# Recognition of a DUF4258 domain-containing protein by a nanobody

The target was a DUF4258 domain-containing protein from the Parcubacteria group, and the binder was a nanobody (VHH). All structures and binding outcomes described here are computational estimates, and none has been measured.

Target sequence: MTIVFTKHARAKFAVLRRHGIRVTEEMVIRAVERPEAVDHARAPLRIAQTTLDAAHVLRVIYRTAGRRRIIITFYPGRITQYGNRTTA

Starting nanobody: QVQLQESGGGLVQAGGSLRLSCAASGSIGSIPLSGWYRQAPGKQREFVAISDSGENYYAGSVKGRFTISRDNAKNTVYLQMNSLEPEDTAVYYCNVIVGLDDYWGQGTQVTVSA

Residues are numbered sequentially along each chain, rather than by an antibody scheme.

The starting design used all three of its binding loops. In CDR1, Leu33 rested against target Thr73 and Tyr75. In CDR2, Asp52 formed a salt bridge with target Lys12 and hydrogen bonds with His8 and Thr73, while Ile50, Glu55 and Tyr57 met the target's Ile61, His8 and Ile72, respectively. In CDR3, Leu100 lay against the target strands, and Asp101 and Asp102 paired with target Arg78 and Arg42. Framework residues Tyr37, Phe47 and Trp104 held the target loop spanning Arg42 to Leu45.

## 1. Leu100Met/Asp102Leu

According to the structural model, Leu100Met/Asp102Leu decreased binding relative to the starting design. Leu100 had touched target His56, Pro76 and Arg78, while Asp102 had paired with Arg42 and hydrogen-bonded to Gln81 and Tyr82. The variant could not be placed reliably. Leucine cannot form a salt bridge, a plausible cost, though methionine may also have contributed.

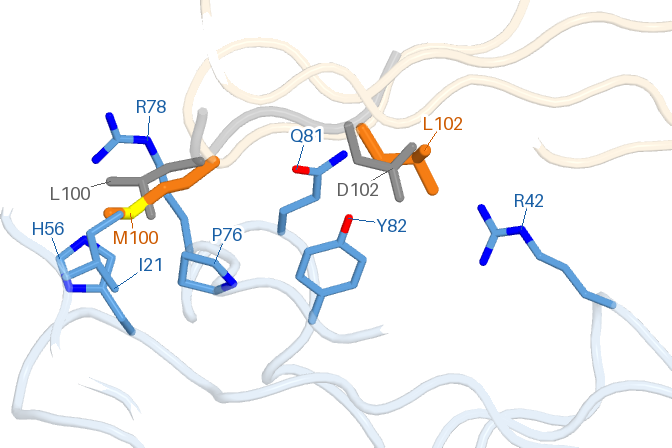
Leu100Met/Asp102Leu near target Arg42, His56, Pro76, Arg78 and Tyr82, with old side chains gray, new ones orange and target residues blue. These views use one predicted model apiece and draw its polar contacts as dashes; the text follows the consensus of the predictions, so the two can differ.

## 2. Leu33Thr/Ser53His

For Leu33Thr/Ser53His, we would expect binding far weaker than the running best's. Leu33 had covered target Thr73 and Tyr75, and Ser53 in CDR2 had only grazed His8. No dependable pose emerged. Threonine may have offered too little nonpolar surface, or histidine too much bulk.

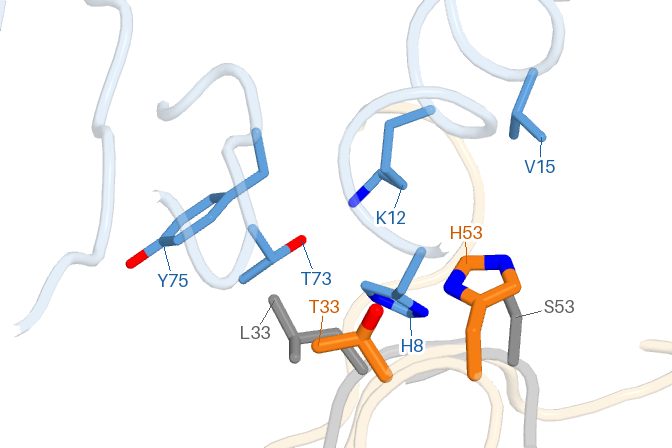
Leu33Thr/Ser53His with target His8, Lys12, Thr73 and Tyr75.

## 3. Ile31Leu/Asp102Glu

With Ile31Leu/Asp102Glu in place, the modeled binder appeared to outbind the running best by a wide margin. Ile31 in CDR1 had lacked a stable partner, whereas leucine reached His19 on a target helix. Glu102 preserved aspartate's interactions with target Arg42, Gln81 and Tyr82, perhaps with easier geometry from its longer chain. Their separate contributions were unresolved, and both were carried forward.

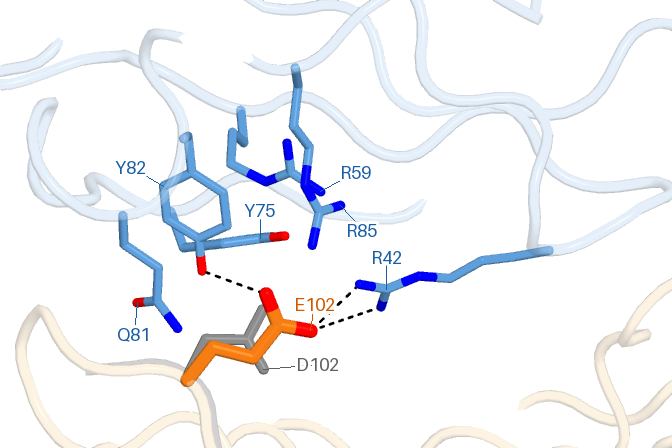
Asp102Glu with target Arg42, Gln81 and Tyr82.

## 4. Asp52Tyr/Glu55Asp/Asp101Pro

Predicted engagement of the target by Asp52Tyr/Glu55Asp/Asp101Pro waned sharply, and the variant's position was uncertain. The mutations removed the carboxylates paired with target Lys12 and Arg78 and shortened the side chain beside His8. Losing those charge pairs probably mattered, and proline may also have constrained CDR3.

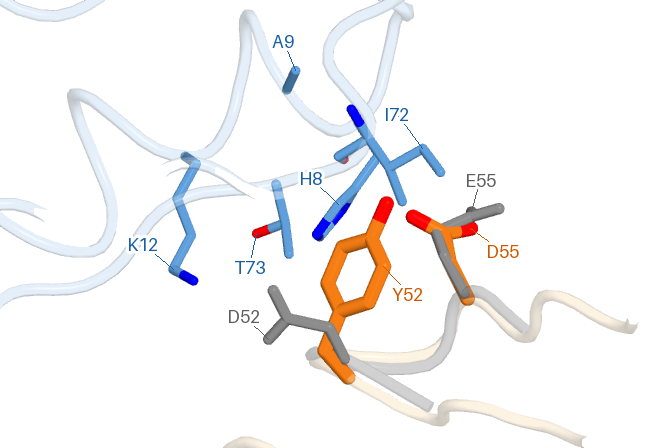
Asp52Tyr and Glu55Asp laid onto the earlier design's pose, near target His8, Lys12 and Thr73.

## 5. Leu31Asp/Asp52Leu

Modeling suggested that, upon Leu31Asp/Asp52Leu, the binder lost much of its affinity. No convincing complex was obtained. The exchange put a charge where leucine had touched target His19, and a hydrocarbon where aspartate had bonded to His8, Lys12 and Thr73. Either mismatch could have been responsible.

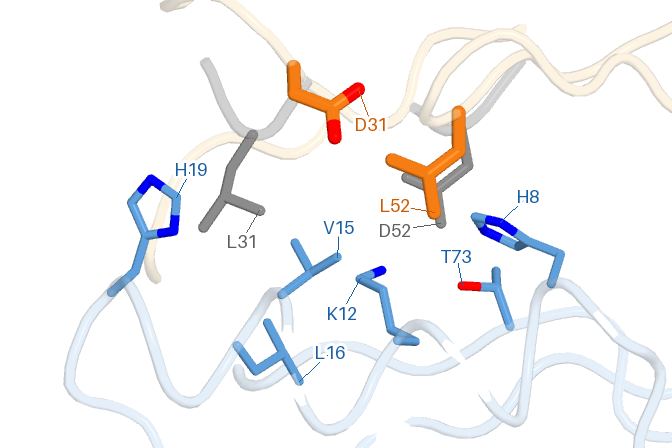
Asp52Leu and Leu31Asp laid onto the earlier design's pose, near target His8, Lys12, His19 and Thr73.

## 6. Leu100Thr

The structural model indicated that Leu100Thr decreased binding. Threonine kept leucine's contacts with target His56 and Pro76, added Gly77, and replaced packing against Arg78 with a hydrogen bond between backbones. In this setting, that bond may not have repaid the loss of nonpolar surface.

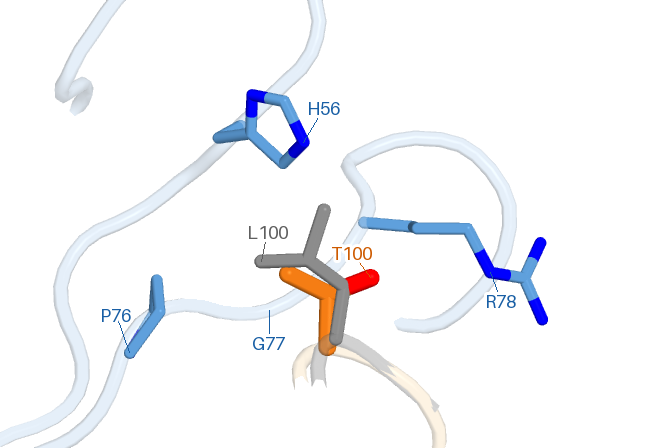
Leu100Thr with target His56, Pro76, Gly77 and Arg78.

## 7. Glu55Tyr

The Glu55Tyr variant was expected to bind more strongly than the running best. Both the old and new side chains lay against target His8, so the list of partners did not explain the gain. An uncharged residue may have been easier to bury there, close to the binder's acidic Asp52. Tyr55 was carried forward.

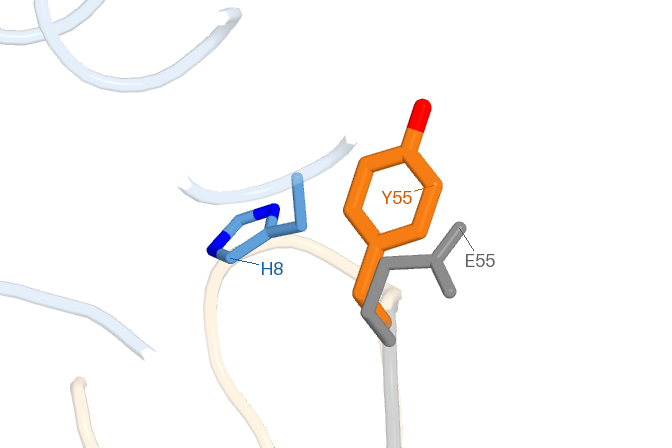
Glu55Tyr beside target His8.

## 8. Leu33Ile

With Leu33Ile, the binder appeared to match the running best in predicted binding. Isoleucine lost the contact with target Thr73 but remained against Tyr75, suggesting that an equally large hydrophobic side chain beside the ring sufficed. Leu33 was retained.

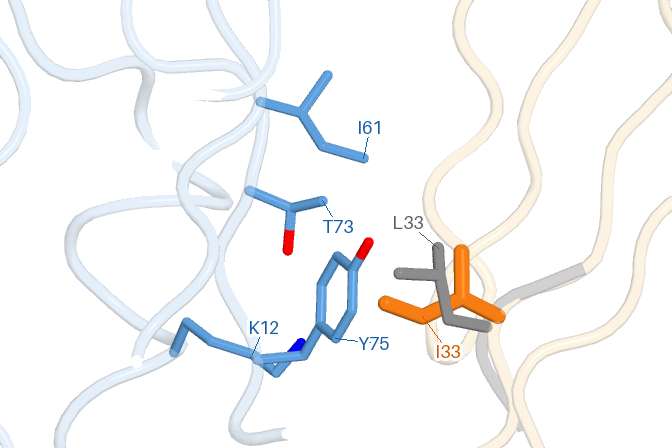
Leu33Ile with target Thr73 and Tyr75.

## 9. Ser30Tyr/Ser34Asp/Leu100Thr

Computed engagement of the target by Ser30Tyr/Ser34Asp/Leu100Thr intensified. In CDR1, Ser30 had only brushed target His19, whereas tyrosine settled against it. Position 34 had no lasting target contact before or after, and Thr100 again made its backbone hydrogen bond to target Arg78. Because Leu100Thr alone had been unfavorable, the gain probably arose from the CDR1 mutations or from the combination. All three entered the running best.

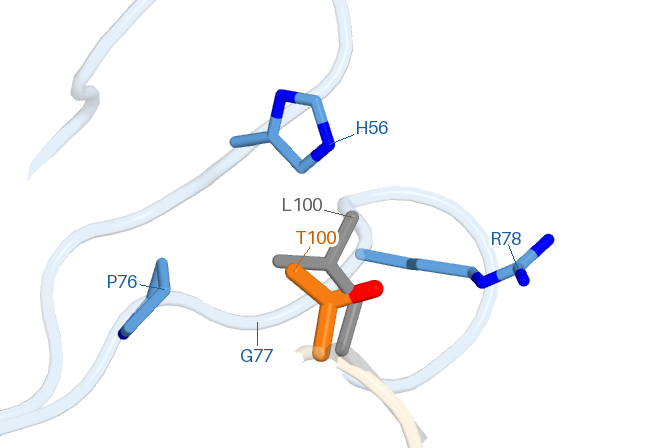
Leu100Thr with target His56, Pro76, Gly77 and Arg78.

## 10. Tyr30His/Ile50Val/Tyr57Ser

Modeling suggested that Tyr30His/Ile50Val/Tyr57Ser cost the binder a great deal of affinity. His30 still met target His19, and position 50 remained marginal. Tyr57, however, had by now been hydrogen-bonding to target Arg63 as well as covering Ile72; serine lost the bond and scarcely reached Ile72. Binder Leu31 also lost a contact it had acquired with target Leu16. Shrinking three side chains together probably left the interface underfilled.

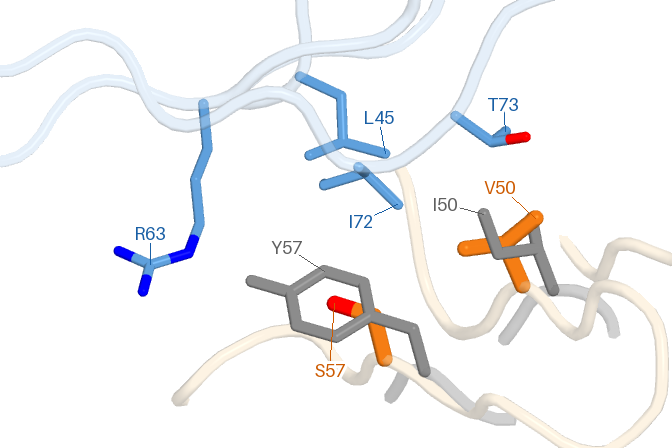
Tyr57Ser and Ile50Val with target Leu45, Arg63, Ile72 and Thr73.

## 11. Leu33Ile/Tyr55Gln

According to the structural model, Leu33Ile/Tyr55Gln left binding essentially unaffected. Ile33 again kept target Tyr75 without Thr73, and Gln55 took tyrosine's place against His8. Elsewhere, binder Ile50 gained contact with target Ile61, while Tyr57 lost its bond to Arg63. Position 55 thus seemed not to require an aromatic ring. Neither mutation was kept.

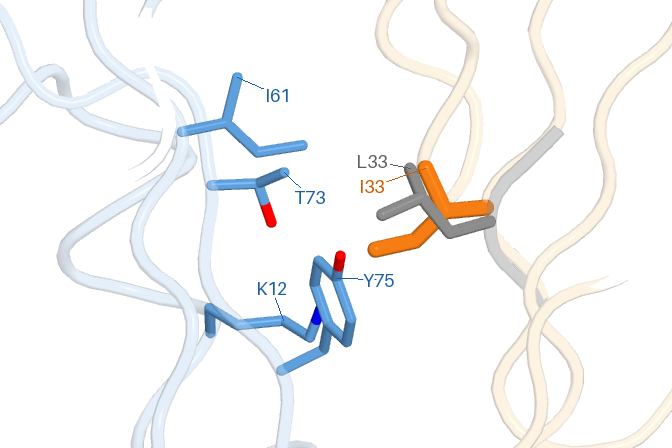
Leu33Ile with target Ile61, Thr73 and Tyr75.

## 12. Tyr30Thr/Leu33Gln/Tyr55Arg

For Tyr30Thr/Leu33Gln/Tyr55Arg, expected binding fell far below the running best's. Thr30 hydrogen-bonded to target His19 in place of ring packing, Gln33 kept Tyr75 but lost Thr73, and Arg55 stayed beside His8. Binder Asp52 shifted its packing from target His8 to Thr73, and Tyr57 released Arg63. Reduced nonpolar surface and an added positive charge near target Lys12 were both plausible causes.

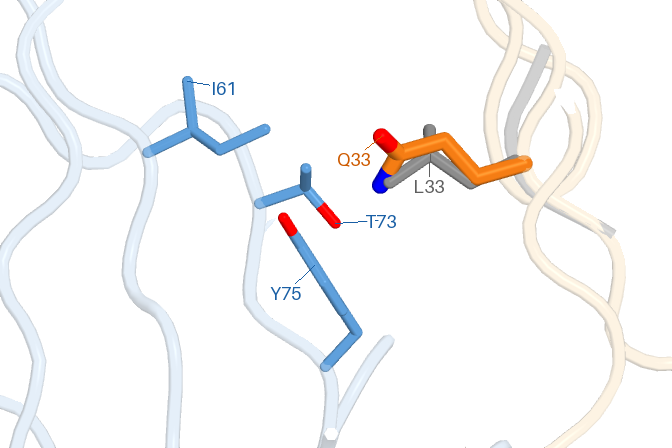
Leu33Gln with target Ile61, Thr73 and Tyr75.

## 13. Tyr30Trp

With Tyr30Trp in place, the modeled binder appeared to underperform the running best. Tryptophan retained target His19 and reached Ile21 too, but the neighboring binder residue Leu31 moved from target Leu16 to Val15. The larger ring may have disturbed the seating of CDR1 on the helix.

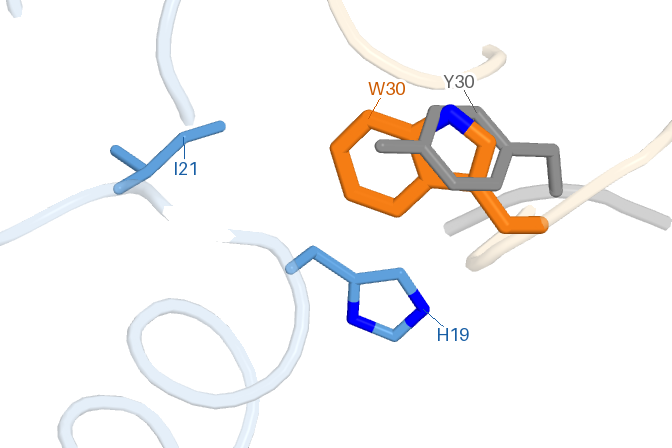
Tyr30Trp with target His19 and Ile21.

## 14. Tyr57Glu

Engagement by the Tyr57Glu variant was predicted to wane. Glutamate turned the hydrogen bond with target Arg63 into a salt bridge and still touched Ile72, while binder Leu31 lost target Leu16. A charge pair must offset the cost of shedding water, and this one may have been worth less than a ring against Ile72.

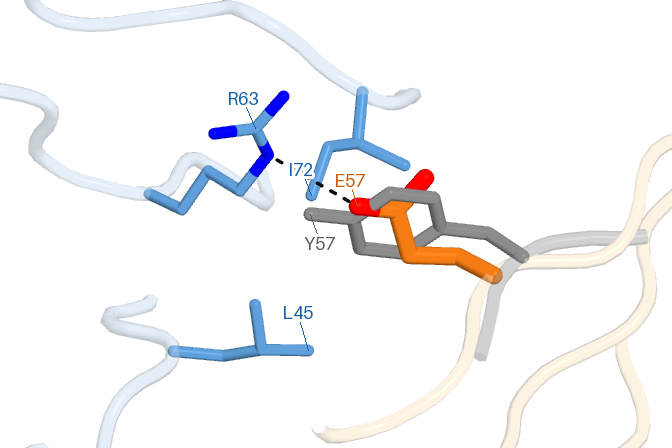
Tyr57Glu with target Leu45, Arg63 and Ile72.

## 15. Ile50Thr/Tyr55Leu/Thr100Asp

Upon Ile50Thr/Tyr55Leu/Thr100Asp, modeling suggested a steep loss of affinity, and it yielded no trustworthy pose. Ile50 had skimmed target Ile72 and Thr73, Tyr55 had lain against His8, and Thr100 had nestled beside His56, Pro76 and Gly77. Burying a carboxylate at that last site may have been costly, but no single mutation could be blamed.

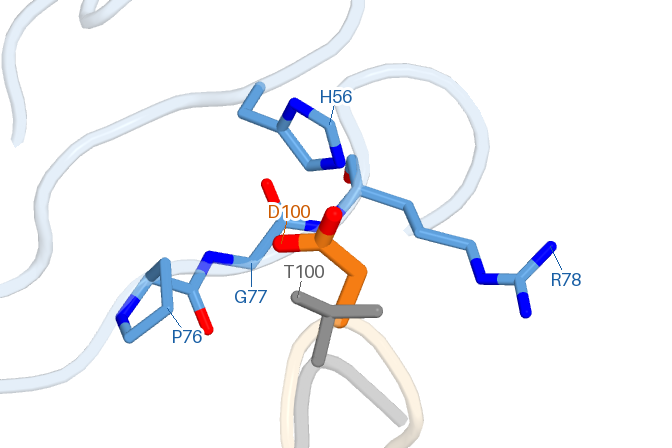
Thr100Asp laid onto the earlier design's pose, with target His56, Pro76, Gly77 and Arg78.

## 16. Asp52Met/Asn95Arg/Gly99Pro

The structural model indicated that Asp52Met/Asn95Arg/Gly99Pro greatly decreased binding, leaving the arrangement of the complex unresolved. Methionine could not reproduce aspartate's polar bonds to target His8, Lys12 and Thr73. In CDR3, Asn95 and Gly99 had lightly touched target Arg42 and Pro76, respectively. Arginine may have brought charge repulsion, and proline backbone strain.

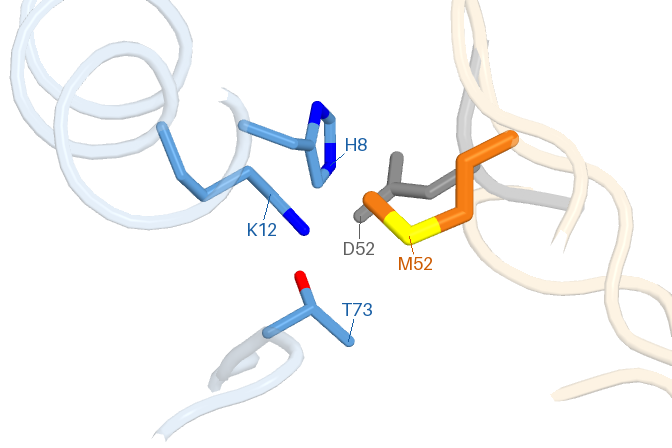
Asp52Met laid onto the earlier design's pose, with target His8, Lys12 and Thr73.

## 17. Asp52Gln

For Asp52Gln, we would expect weaker binding than the running best's. Glutamine still hydrogen-bonded to target His8 but lost the Lys12 salt bridge and the Thr73 hydrogen bond. Binder Leu31 slipped from target Leu16 and His19 to Val15, while Tyr55 picked up Ile72. This single mutation suggested that a short, charged side chain helped hold the neighboring contacts in register.

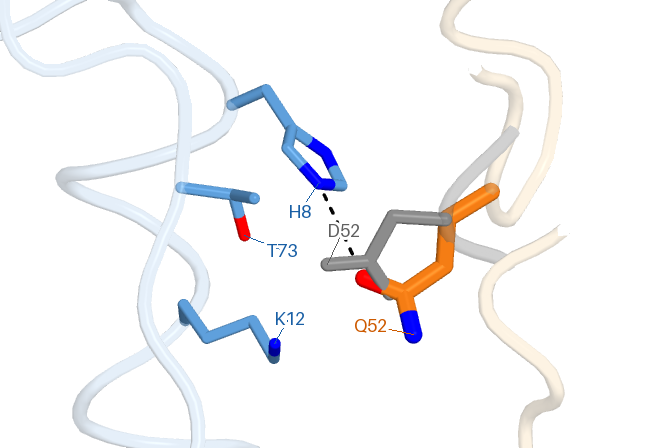
Asp52Gln with target His8, Lys12 and Thr73.

## 18. Leu31Met/Asp52Asn

With Leu31Met/Asp52Asn, the binder appeared in the model to fall far short of the running best. Asparagine, although shaped like aspartate, kept only target His8. Met31 lay against target Lys12 and Val15 instead of Leu16 and His19. Smaller shifts brought binder Ile50 onto target Ile72, and Thr100 away from Gly77 and closer to Arg78. The result again pointed to the charge at position 52, though methionine may have added to the loss.

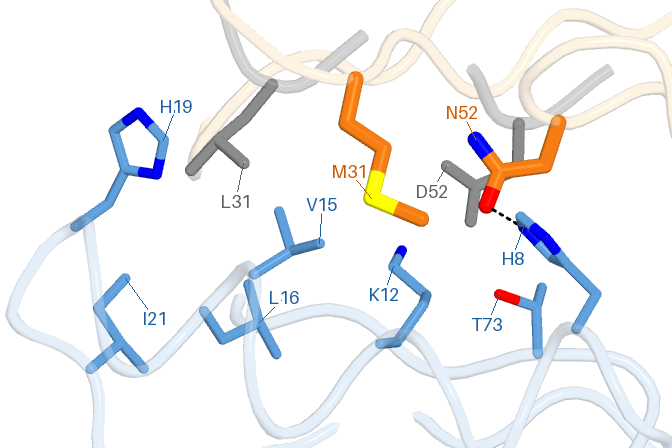
Asp52Asn and Leu31Met with target His8, Lys12, Val15, Leu16, His19 and Thr73.

## 19. Gly99Leu

Predicted engagement of the target by Gly99Leu weakened. Glycine had just skirted target Pro76, whereas leucine reached Ile21. Binder Thr100 gained a hydrogen bond to target Arg78, but Leu31 again traded Leu16 for Val15. The added bulk may have displaced CDR1, or CDR3 may have depended on glycine's flexibility.

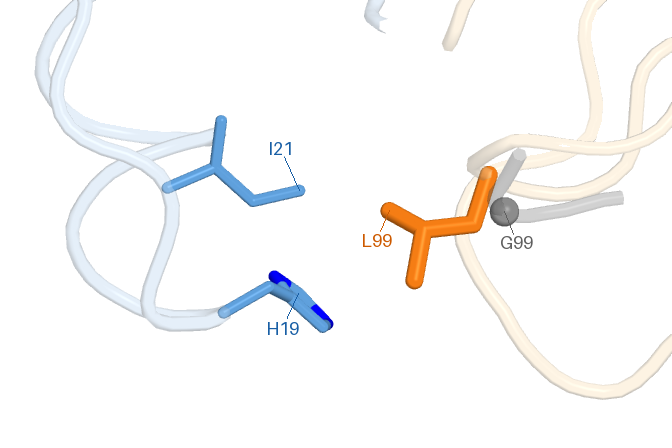
Gly99Leu with target His19 and Ile21.

## What the target favors

The best design overall was variant 9, which carried Ser30Tyr/Ile31Leu/Ser34Asp/Glu55Tyr/Leu100Thr/Asp102Glu relative to the start. It had a confidently modeled interface and was predicted to bind far better than the starting design.

Final nanobody: QVQLQESGGGLVQAGGSLRLSCAASGSIGYLPLDGWYRQAPGKQREFVAISDSGYNYYAGSVKGRFTISRDNAKNTVYLQMNSLEPEDTAVYYCNVIVGTDEYWGQGTQVTVSA

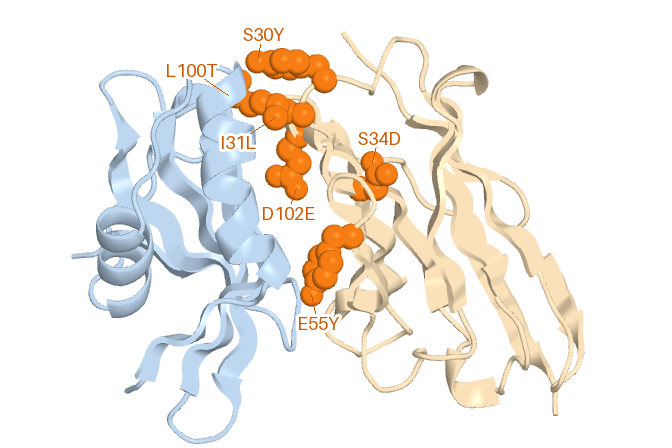
The final complex, with the target pale blue, the binder pale orange and side chains that differ from the start as orange spheres.

The predictions favored acidic binder residues opposite the target's basic ones. The clearest case was Asp52, which joined target His8, Lys12 and Thr73; every variant replacing it fared worse, even with an amide. Asp101 faced target Arg78, and Glu102 linked Arg42, Gln81 and Tyr82, although neither position was varied alone. The preference had limits, since target Arg63 and Ile72 were better served by Tyr57 than by glutamate.

Around these charges, the models favored close fit over sheer size. Tyr30 and Leu31 suited the target helix at Leu16 and His19, either leucine or isoleucine at 33 suited target Tyr75, and an uncharged tyrosine or glutamine at 55 suited target His8. Binder Ile97 and the framework contacts with the target's Arg42 loop persisted but were never varied. Asp34 and Thr100 were carried along without evidence of individual benefit.

The predictions argued against removing the charge at binder position 52, enlarging positions 30 and 99 to reach target Ile21, and shrinking several interface side chains at once. Several unfavorable variants added contacts while drawing Leu31 away from target Leu16, so a new contact was best judged together with what it displaced.